# Substitutions in a minibinder against an ACT domain-containing protein

The target was an ACT domain-containing protein from Pseudomonadota.

Target sequence: MSSVLALKRNSSTVRYCFEADAEPGVLPRALELLAKRGLVPARVFAQADADLLSVEIEVEGLEPDTADHVGHCLSQIVGVRQTF

Starting binder sequence: SGKSLEELAKKYAKEIEGKSEDEVDEIIKEMVKDAKKEKSPLEYWILLALIAMYELIKKFPGKPVTISIDFRGEPEESIKELKKFIKEVFKED

Predicted complex (target, then binder):
Amino acid sequence: MSSVLALKRNSSTVRYCFEADAEPGVLPRALELLAKRGLVPARVFAQADADLLSVEIEVEGLEPDTADHVGHCLSQIVGVRQTF
Amino acid sequence: SGKSLEELAKKYAKEIEGKSEDEVDEIIKEMVKDAKKEKSPLEYWILLALIAMYELIKKFPGKPVTISIDFRGEPEESIKELKKFIKEVFKED
């Protein structure tokens, strides 16, 4: 954890936190969702421990409605157990 | 390219499996070359992070594996951090 902990945002940065199965496809699916929308994450943090993958993705410059939509889509990814 | 990030991540994770540090360095150089040619280099930095993650999961199944990539800086800095991280993984061998 090198920067920001909770879902509390600093300035225009949105931070998505989720836990997922530690399987090879989960993180690529999450990043593809951003890429398809033309979004480049400012930072990606991931920690894998046994069968659990914990991910934080920071994205800058999102409008609130877009940010909510992206968060919803992330929660629907196959393998995602919980979003924060 | 026309492949999804998941397909590319799985491809490169398989290519680096069991490779020496020098062989991984060559694979990374190839990925950077392709990224510059495609003019979409950030997707390839994401792939590098994913490859490192999959390798570390396989090598250290009982230990937490952590990676952090900052895309706000220069791509060469992110590559340097990834190479440094990979070298630390291979140091135990």
């Amino acid at each position: 954890m090198s920067s920001v902990l909770a879902l509390k945002r600093n300035s225009s940065t949105v931070r998505y936190c989720f836990e997922a199965d530690a399987e090879p496809g989960v993180l690529p699916r999450a990043l593809e969702l951003l890429a398809k929308r033309g979004l480049v994450p400012a930072r990606v943090f991931a920690q894998a421990d046994a069968d659990l993958l914990s991910v934080e993705i920071e994205v800058e410059g999102l409008e609130p409605d877009t940010a909510d939509h992206v968060g919803h889509c992330l929660s629907q990814i196959v393998g995602v157990r919980q979003t924060f | 390219s026309g492949k999804s990030l998941e397909e590319l991540a799985k491809k490169y994770a398989k290519e680096i499996e069991g490779k020496s540090e020098d062989e991984v360095d060559e694979i990374i150089k190839e990925m950077v070359k392709d990224a510059k040619k495609e003019k979409s280099p950030l997707e390839y930095w994401i792939l590098l992070a994913l490859i490192a993650m999959y390798e570390l999961i396989k090598k250290f199944p009982g230990k937490p594996v952590t990676i952090s990539i900052d895309f706000r800086g220069e791509p060469e800095e992110s590559i340097k951090e990834l190479k440094k991280f990979i070298k630390e993984v291979f140091k135990e061998d």

All structures and binding outcomes described here were predicted by computer, and none was measured.

## Trial 1: I69F

The binder substitution I69F was predicted to be neutral, so the starting design remained the template, the best design so far and the basis for the next comparison. I69, on the binder's strand, formed a backbone hydrogen bond with target V44, and F69 kept it. Binder Y54 also gained a contact with target L27. A bond between backbones does not directly involve the side chain, which may explain why a larger hydrophobic residue was tolerated.

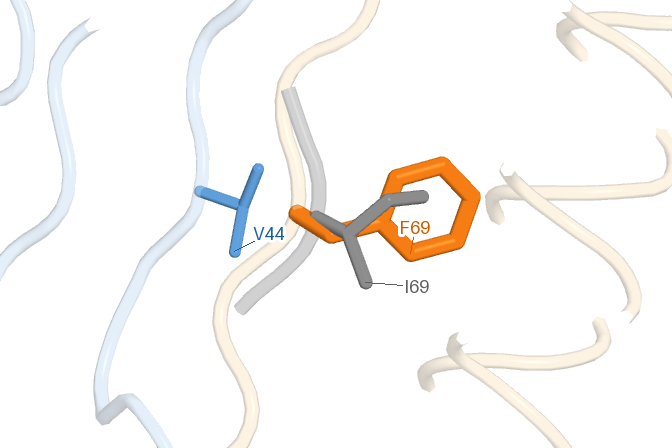
I69F beside target V44, with the old side chain in gray, the new one in orange and the target in blue. Throughout, dashed lines are the polar contacts of just the one model drawn; the description keeps to bonds found in a majority of the models.

## Trial 2: I69D

At the same position, I69D was predicted to be strongly deleterious and was dropped. Where isoleucine had paired with target V44, the aspartate variant could not be placed reliably, leaving its contacts unknown. Since phenylalanine had been tolerated, the likely difficulty was a charge at a position suited to hydrophobic residues, perhaps compounded by aspartate's low tendency to form strands.

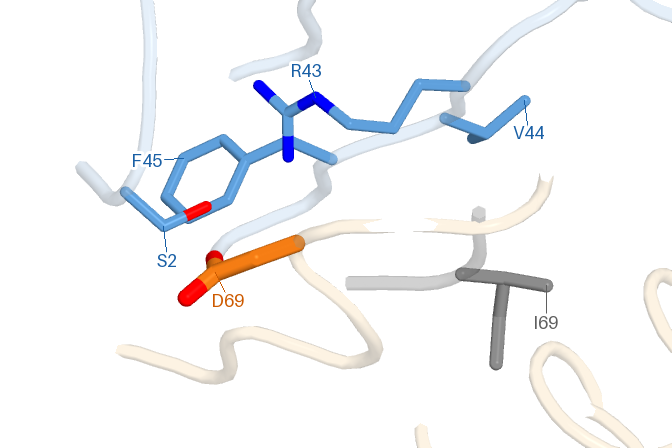
I69D laid onto the earlier design's pose, with target S2, R43, V44 and F45.

## Trial 3: V65Q

V65Q, near the start of the binder's strand, ranked level with the template and was not adopted. Valine and glutamine both made a main-chain hydrogen bond with target A48. This position appeared to contribute mainly through its backbone, leaving room for a longer, uncharged polar side chain.

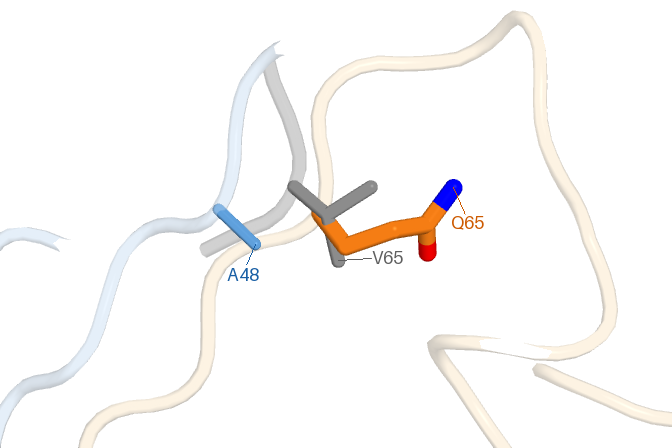
V65Q shown with target A48.

## Trial 4: P64K

P64K was predicted to strengthen binding, and the variant became the template. In the loop leading into the binder's strand, proline had rested against target D49, whereas lysine reached both Q47 and D49. Binder K58 also picked up a contact with target E23. A flexible, positively charged side chain plausibly suited the neighborhood of the acidic D49, although no salt bridge was modelled.

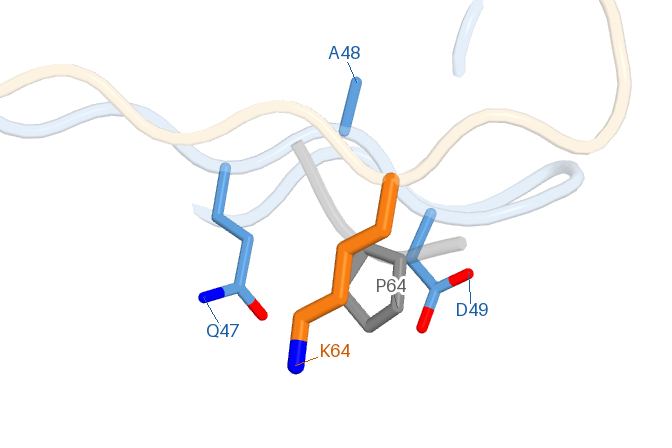
P64K alongside target Q47, A48 and D49.

## Trial 5: K64E

Reversing that charge with K64E was predicted to weaken binding, so lysine stayed. Glutamate gave up the packing against target Q47 and D49 and brought its negative charge close to D49. The binder also shifted: its third helix lost contacts through E43, L47 and I51 while gaining others through L42, I46 and L50. The order of lysine above proline and glutamate below lysine was consistent with an electrostatic preference set by D49.

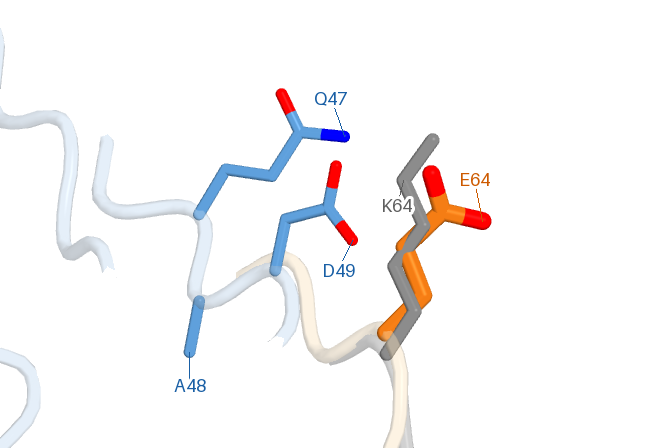
K64E alongside target Q47, A48 and D49.

## Trial 6: L47R

L47R, in the binder's third helix, ranked far lower than the template and was discarded. Leucine had lain against target L31 and P41, while arginine found no lasting partner. The binder moved, trading contacts made by E43 and I51 for ones made by L42, I46 and L50. The nonpolar patch on the target probably offered nothing to offset the cost of burying a charged group.

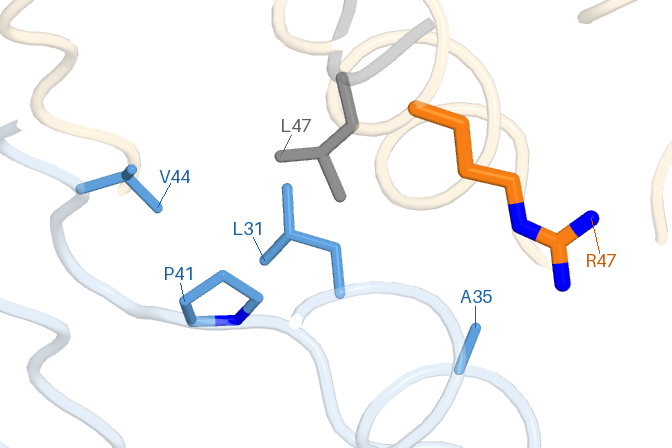
L47R with target L31, A35, P41 and V44.

## Trial 7: Y54R

Further along that helix, Y54R was predicted to destabilize the complex severely, and the template was unchanged. The tyrosine had been seated against target L27 and L53. With arginine there was no dependable binding arrangement to inspect. A reasonable inference was that these leucines favored a broad aromatic surface over a flexible, charged side chain.

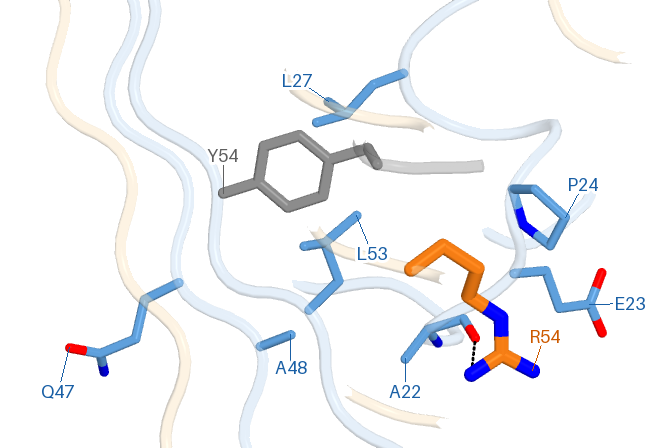
Y54R among target A22, E23, P24, L27, Q47, A48 and L53.

## Trial 8: Y44R and K63N

Together, Y44R and K63N were predicted to be harmful, and neither was carried forward. On the binder's third helix, Y44 had contacted target A35, whereas R44 made no consistent contact. In the loop, K63 had only grazed target A48, and N63 brushed A48, D49 and A50. The pose shifted, separating binder L47 from target L31 and binder I51 from target P28 and L31. That loss of hydrophobic packing could account for the result, but this trial could not assign it to either substitution.

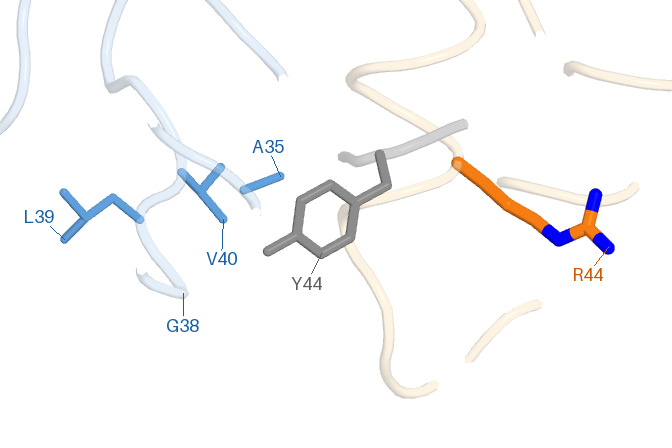
Y44R with target A35, G38, L39 and V40.

## Trial 9: E43H and K58L

The pair E43H and K58L was predicted to be beneficial, and both entered the template. Lying toward opposite ends of the binder's third helix, the positions kept their partners: target V40 for residue 43, and target A22, E23 and P24 for residue 58. Elsewhere, binder L5 met target A35, binder E55 met target P28, and binder S68 formed a hydrogen bond to target R43. Each substitution removed a charge beside largely nonpolar groups, which may have improved the match, though their separate effects remained unknown.

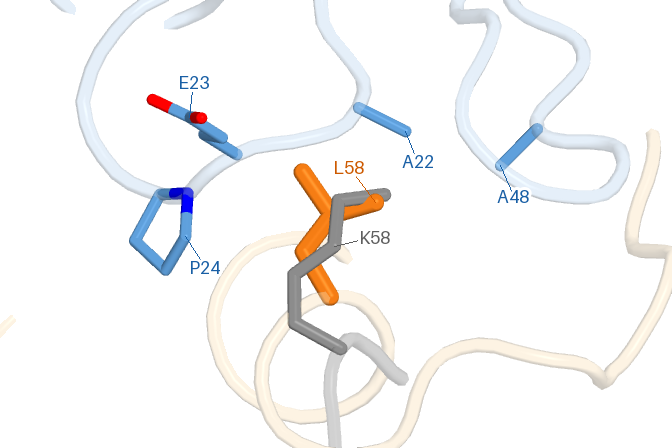
K58L with target A22, E23, P24 and A48.

## Trial 10: E6I

With E6I in the binder's first helix, the design ranked lower and was set aside. Glutamate had lain against target G25 and P28 and formed a salt bridge with R29. Isoleucine touched P28 and R29 but could not pair with the charge, and binder Y54 lost its hydrogen bond to the backbone of target A46. Nonpolar contact here seemed a poor replacement for the salt bridge.

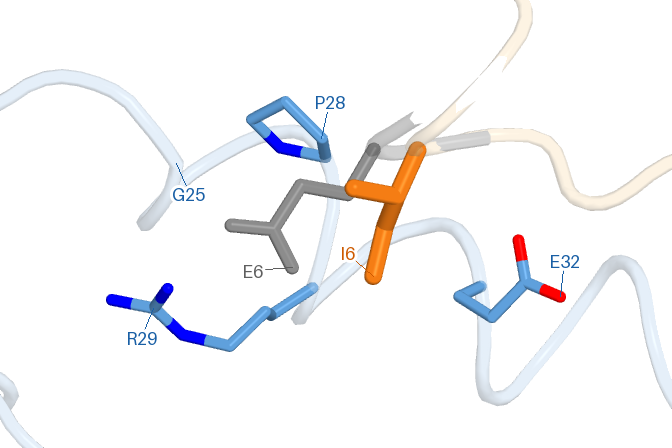
E6I near target G25, P28, R29 and E32.

## Trial 11: R72E

R72E, in the loop after the binder's strand, was predicted to be deleterious, so arginine was retained. R72 had contacted target A42 and E60 and formed a salt bridge with E58, despite lying near the positive R43. Glutamate kept the A42 contact, lost the bridge and sat close to the like-charged E60. Binder Y54 also came away from target A46, while binder I67 gained packing there. The target's acidic residues apparently mattered more at this position than R43 did.

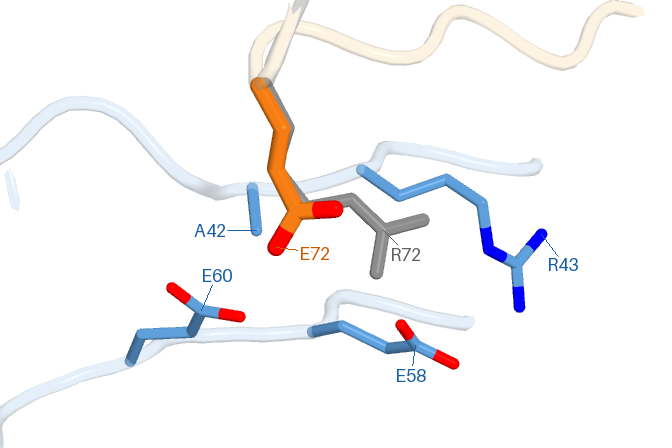
R72E with target A42, R43, E58 and E60.

## Trial 12: Y44R

On its own, Y44R was predicted to weaken binding greatly and was rejected. In this template the tyrosine only skimmed target A35 and V40, and arginine held no stable contact, so the direct loss looked too small to explain the result. The effect may have been indirect, since binder L5 lost target A35 and binder Y54 lost both its packing and its hydrogen bond with target A46. This made Y44R a plausible cause of the decline in trial 8, although the templates differed.

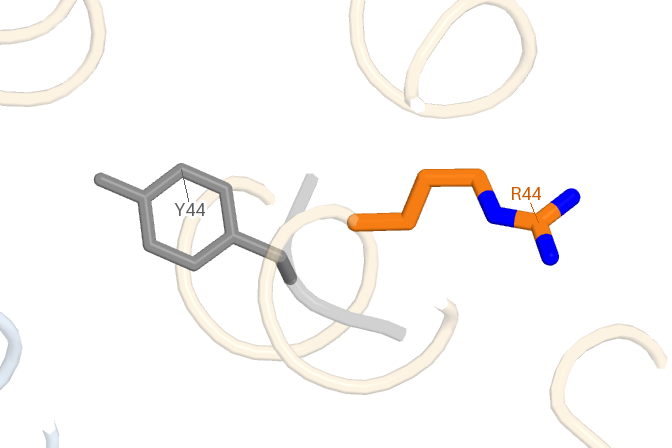
Y44R, with the earlier binder laid onto the new pose and no target residue drawn.

## Trial 13: D70E

D70E was predicted to be harmless but offered no advantage, and the template kept aspartate. At this position on the binder's strand, either residue made only glancing contact with target A42 and R43. Lengthening the side chain by a methylene group preserved the charge and created no new interaction, in keeping with a peripheral role.

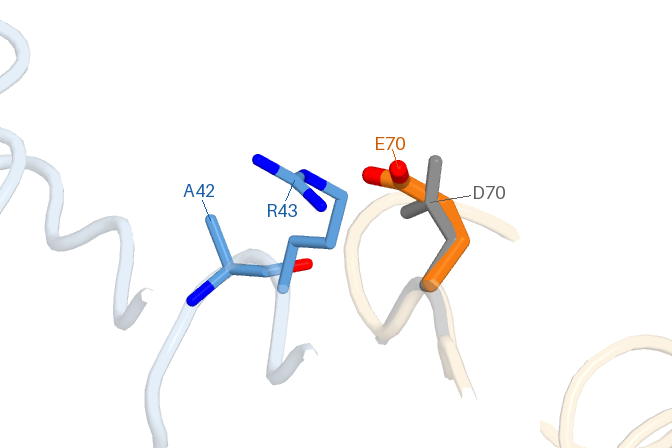
D70E beside target A42 and R43.

## Trial 14: I67V

I67V was predicted to stabilize the complex and was carried forward. In the middle of the binder's strand, valine preserved isoleucine's backbone hydrogen bond with target A46 and added packing against that residue. Both side chains are β-branched and well suited to strands, so the smaller one may simply have allowed a closer fit.

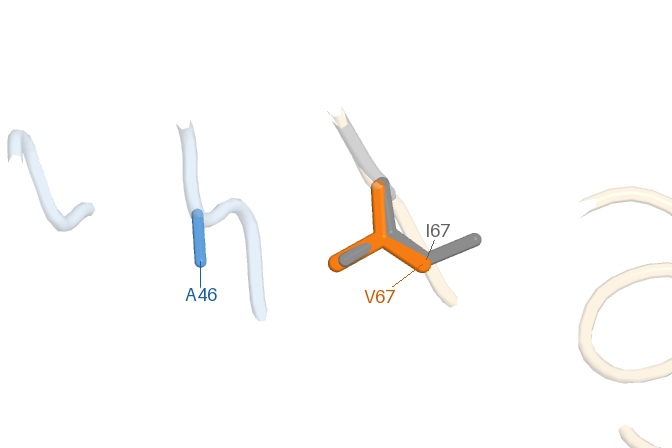
I67V beside target A46.

## Trial 15: Y44M

The ranking was essentially unchanged by Y44M, and tyrosine stayed in the template. Methionine exchanged the tyrosine's marginal contacts with target A35 and V40 for firmer packing against V40. Taken with the arginine result, this suggested that binder position 44 did not need an aromatic ring but did favor an uncharged, largely hydrophobic side chain.

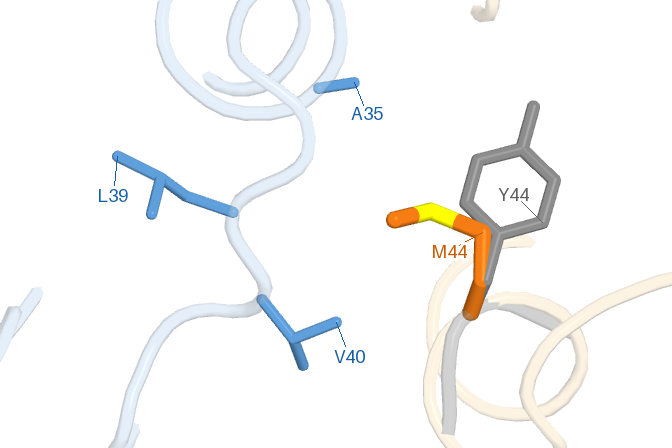
Y44M with target A35, L39 and V40.

## Trial 16: L58Y

L58Y was predicted to be very harmful and was not kept. Leucine had fitted against target A22, E23 and P24, whereas tyrosine reached only P24. The losses spread across the interface, as binder L5, T66 and F71 parted from target A35, Q47 and V40, respectively. Both lysine and leucine had contacted this whole stretch of target loop, so the bulk and rigidity of the ring were the likely problem.

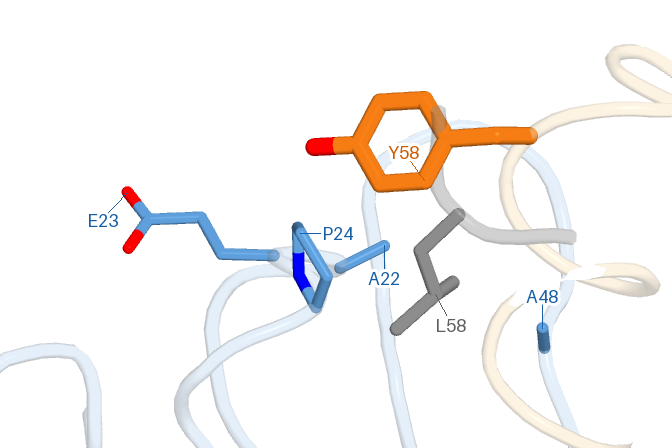
L58Y with target A22, E23, P24 and A48.

## Trial 17: T66S

T66S, on the binder's strand, ranked higher and gave the new template. Threonine had contacted target F45 and Q47 and formed a hydrogen bond to Q47. Serine retained only the packing against Q47, and binder Y54 lost a contact with target A48. These contact changes did not explain the predicted gain.

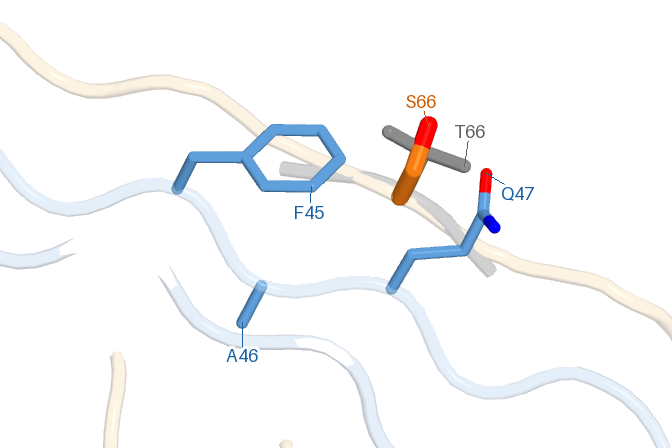
T66S alongside target F45, A46 and Q47.

## Trial 18: I69V

I69V was predicted to be neutral, leaving isoleucine in place. Valine maintained the backbone hydrogen bond to target V44, as phenylalanine had. Binder position 69 thus accepted hydrophobic side chains of quite different sizes, which supported the inference that aspartate's chemistry had mattered more than its size.

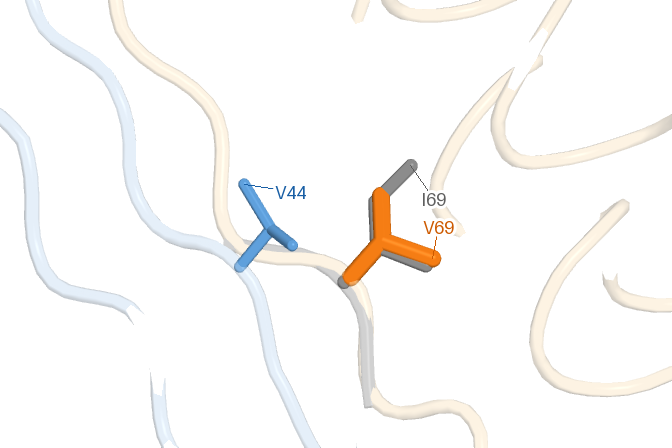
I69V beside target V44.

## The final design: E43H, K58L, P64K, T66S and I67V

The best design overall was the template from trial 17. It ranked far higher than the starting binder, and its interface was predicted with confidence.

Final binder sequence: SGKSLEELAKKYAKEIEGKSEDEVDEIIKEMVKDAKKEKSPLHYWILLALIAMYELILKFPGKKVSVSIDFRGEPEESIKELKKFIKEVFKED

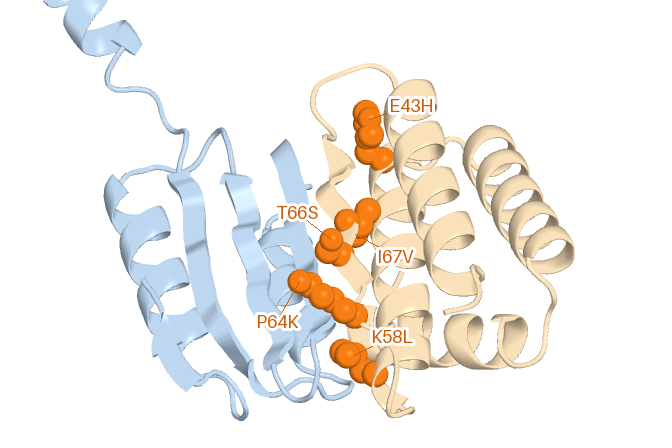
The whole final complex, with the target in pale blue, the binder in pale orange and the side chains that differ from the start as orange spheres.

## What the predictions favored for this target

The predictions favored a binder that paired its backbone with a target strand, joining binder V65, V67, I69 and F71 to target A48, A46, V44 and A42, respectively. Position 65 accepted valine or glutamine, and 69 accepted each hydrophobic residue tried. Smaller side chains were preferred in between, with serine at 66 and valine at 67. Binder S68 formed a hydrogen bond to target R43, and F71 covered target V40, P41, A42 and V44, though neither was varied.

Beside the strand, the modelled interface relied on hydrophobic residues from the binder's third helix: leucine at 47 against target L31 and P41, tyrosine at 54 against target L27 and A46, and leucine at 58 against the target loop from A22 to P24. L58 was favored together with H43, and their contributions were never separated. Binder L5, L50 and I51 extended this surface but went untested, while position 44 took tyrosine or methionine about equally well.

Around that core, the predictions favored complementary charges, with binder E6 at target R29, binder K64 near target D49, and binder R72 at target E58 and E60. The changes they argued against were replacing E6 with isoleucine, placing glutamate at 64 or 72 and, most strongly, introducing arginine at 44, 47 or 54, aspartate at 69, or a bulky tyrosine at 58.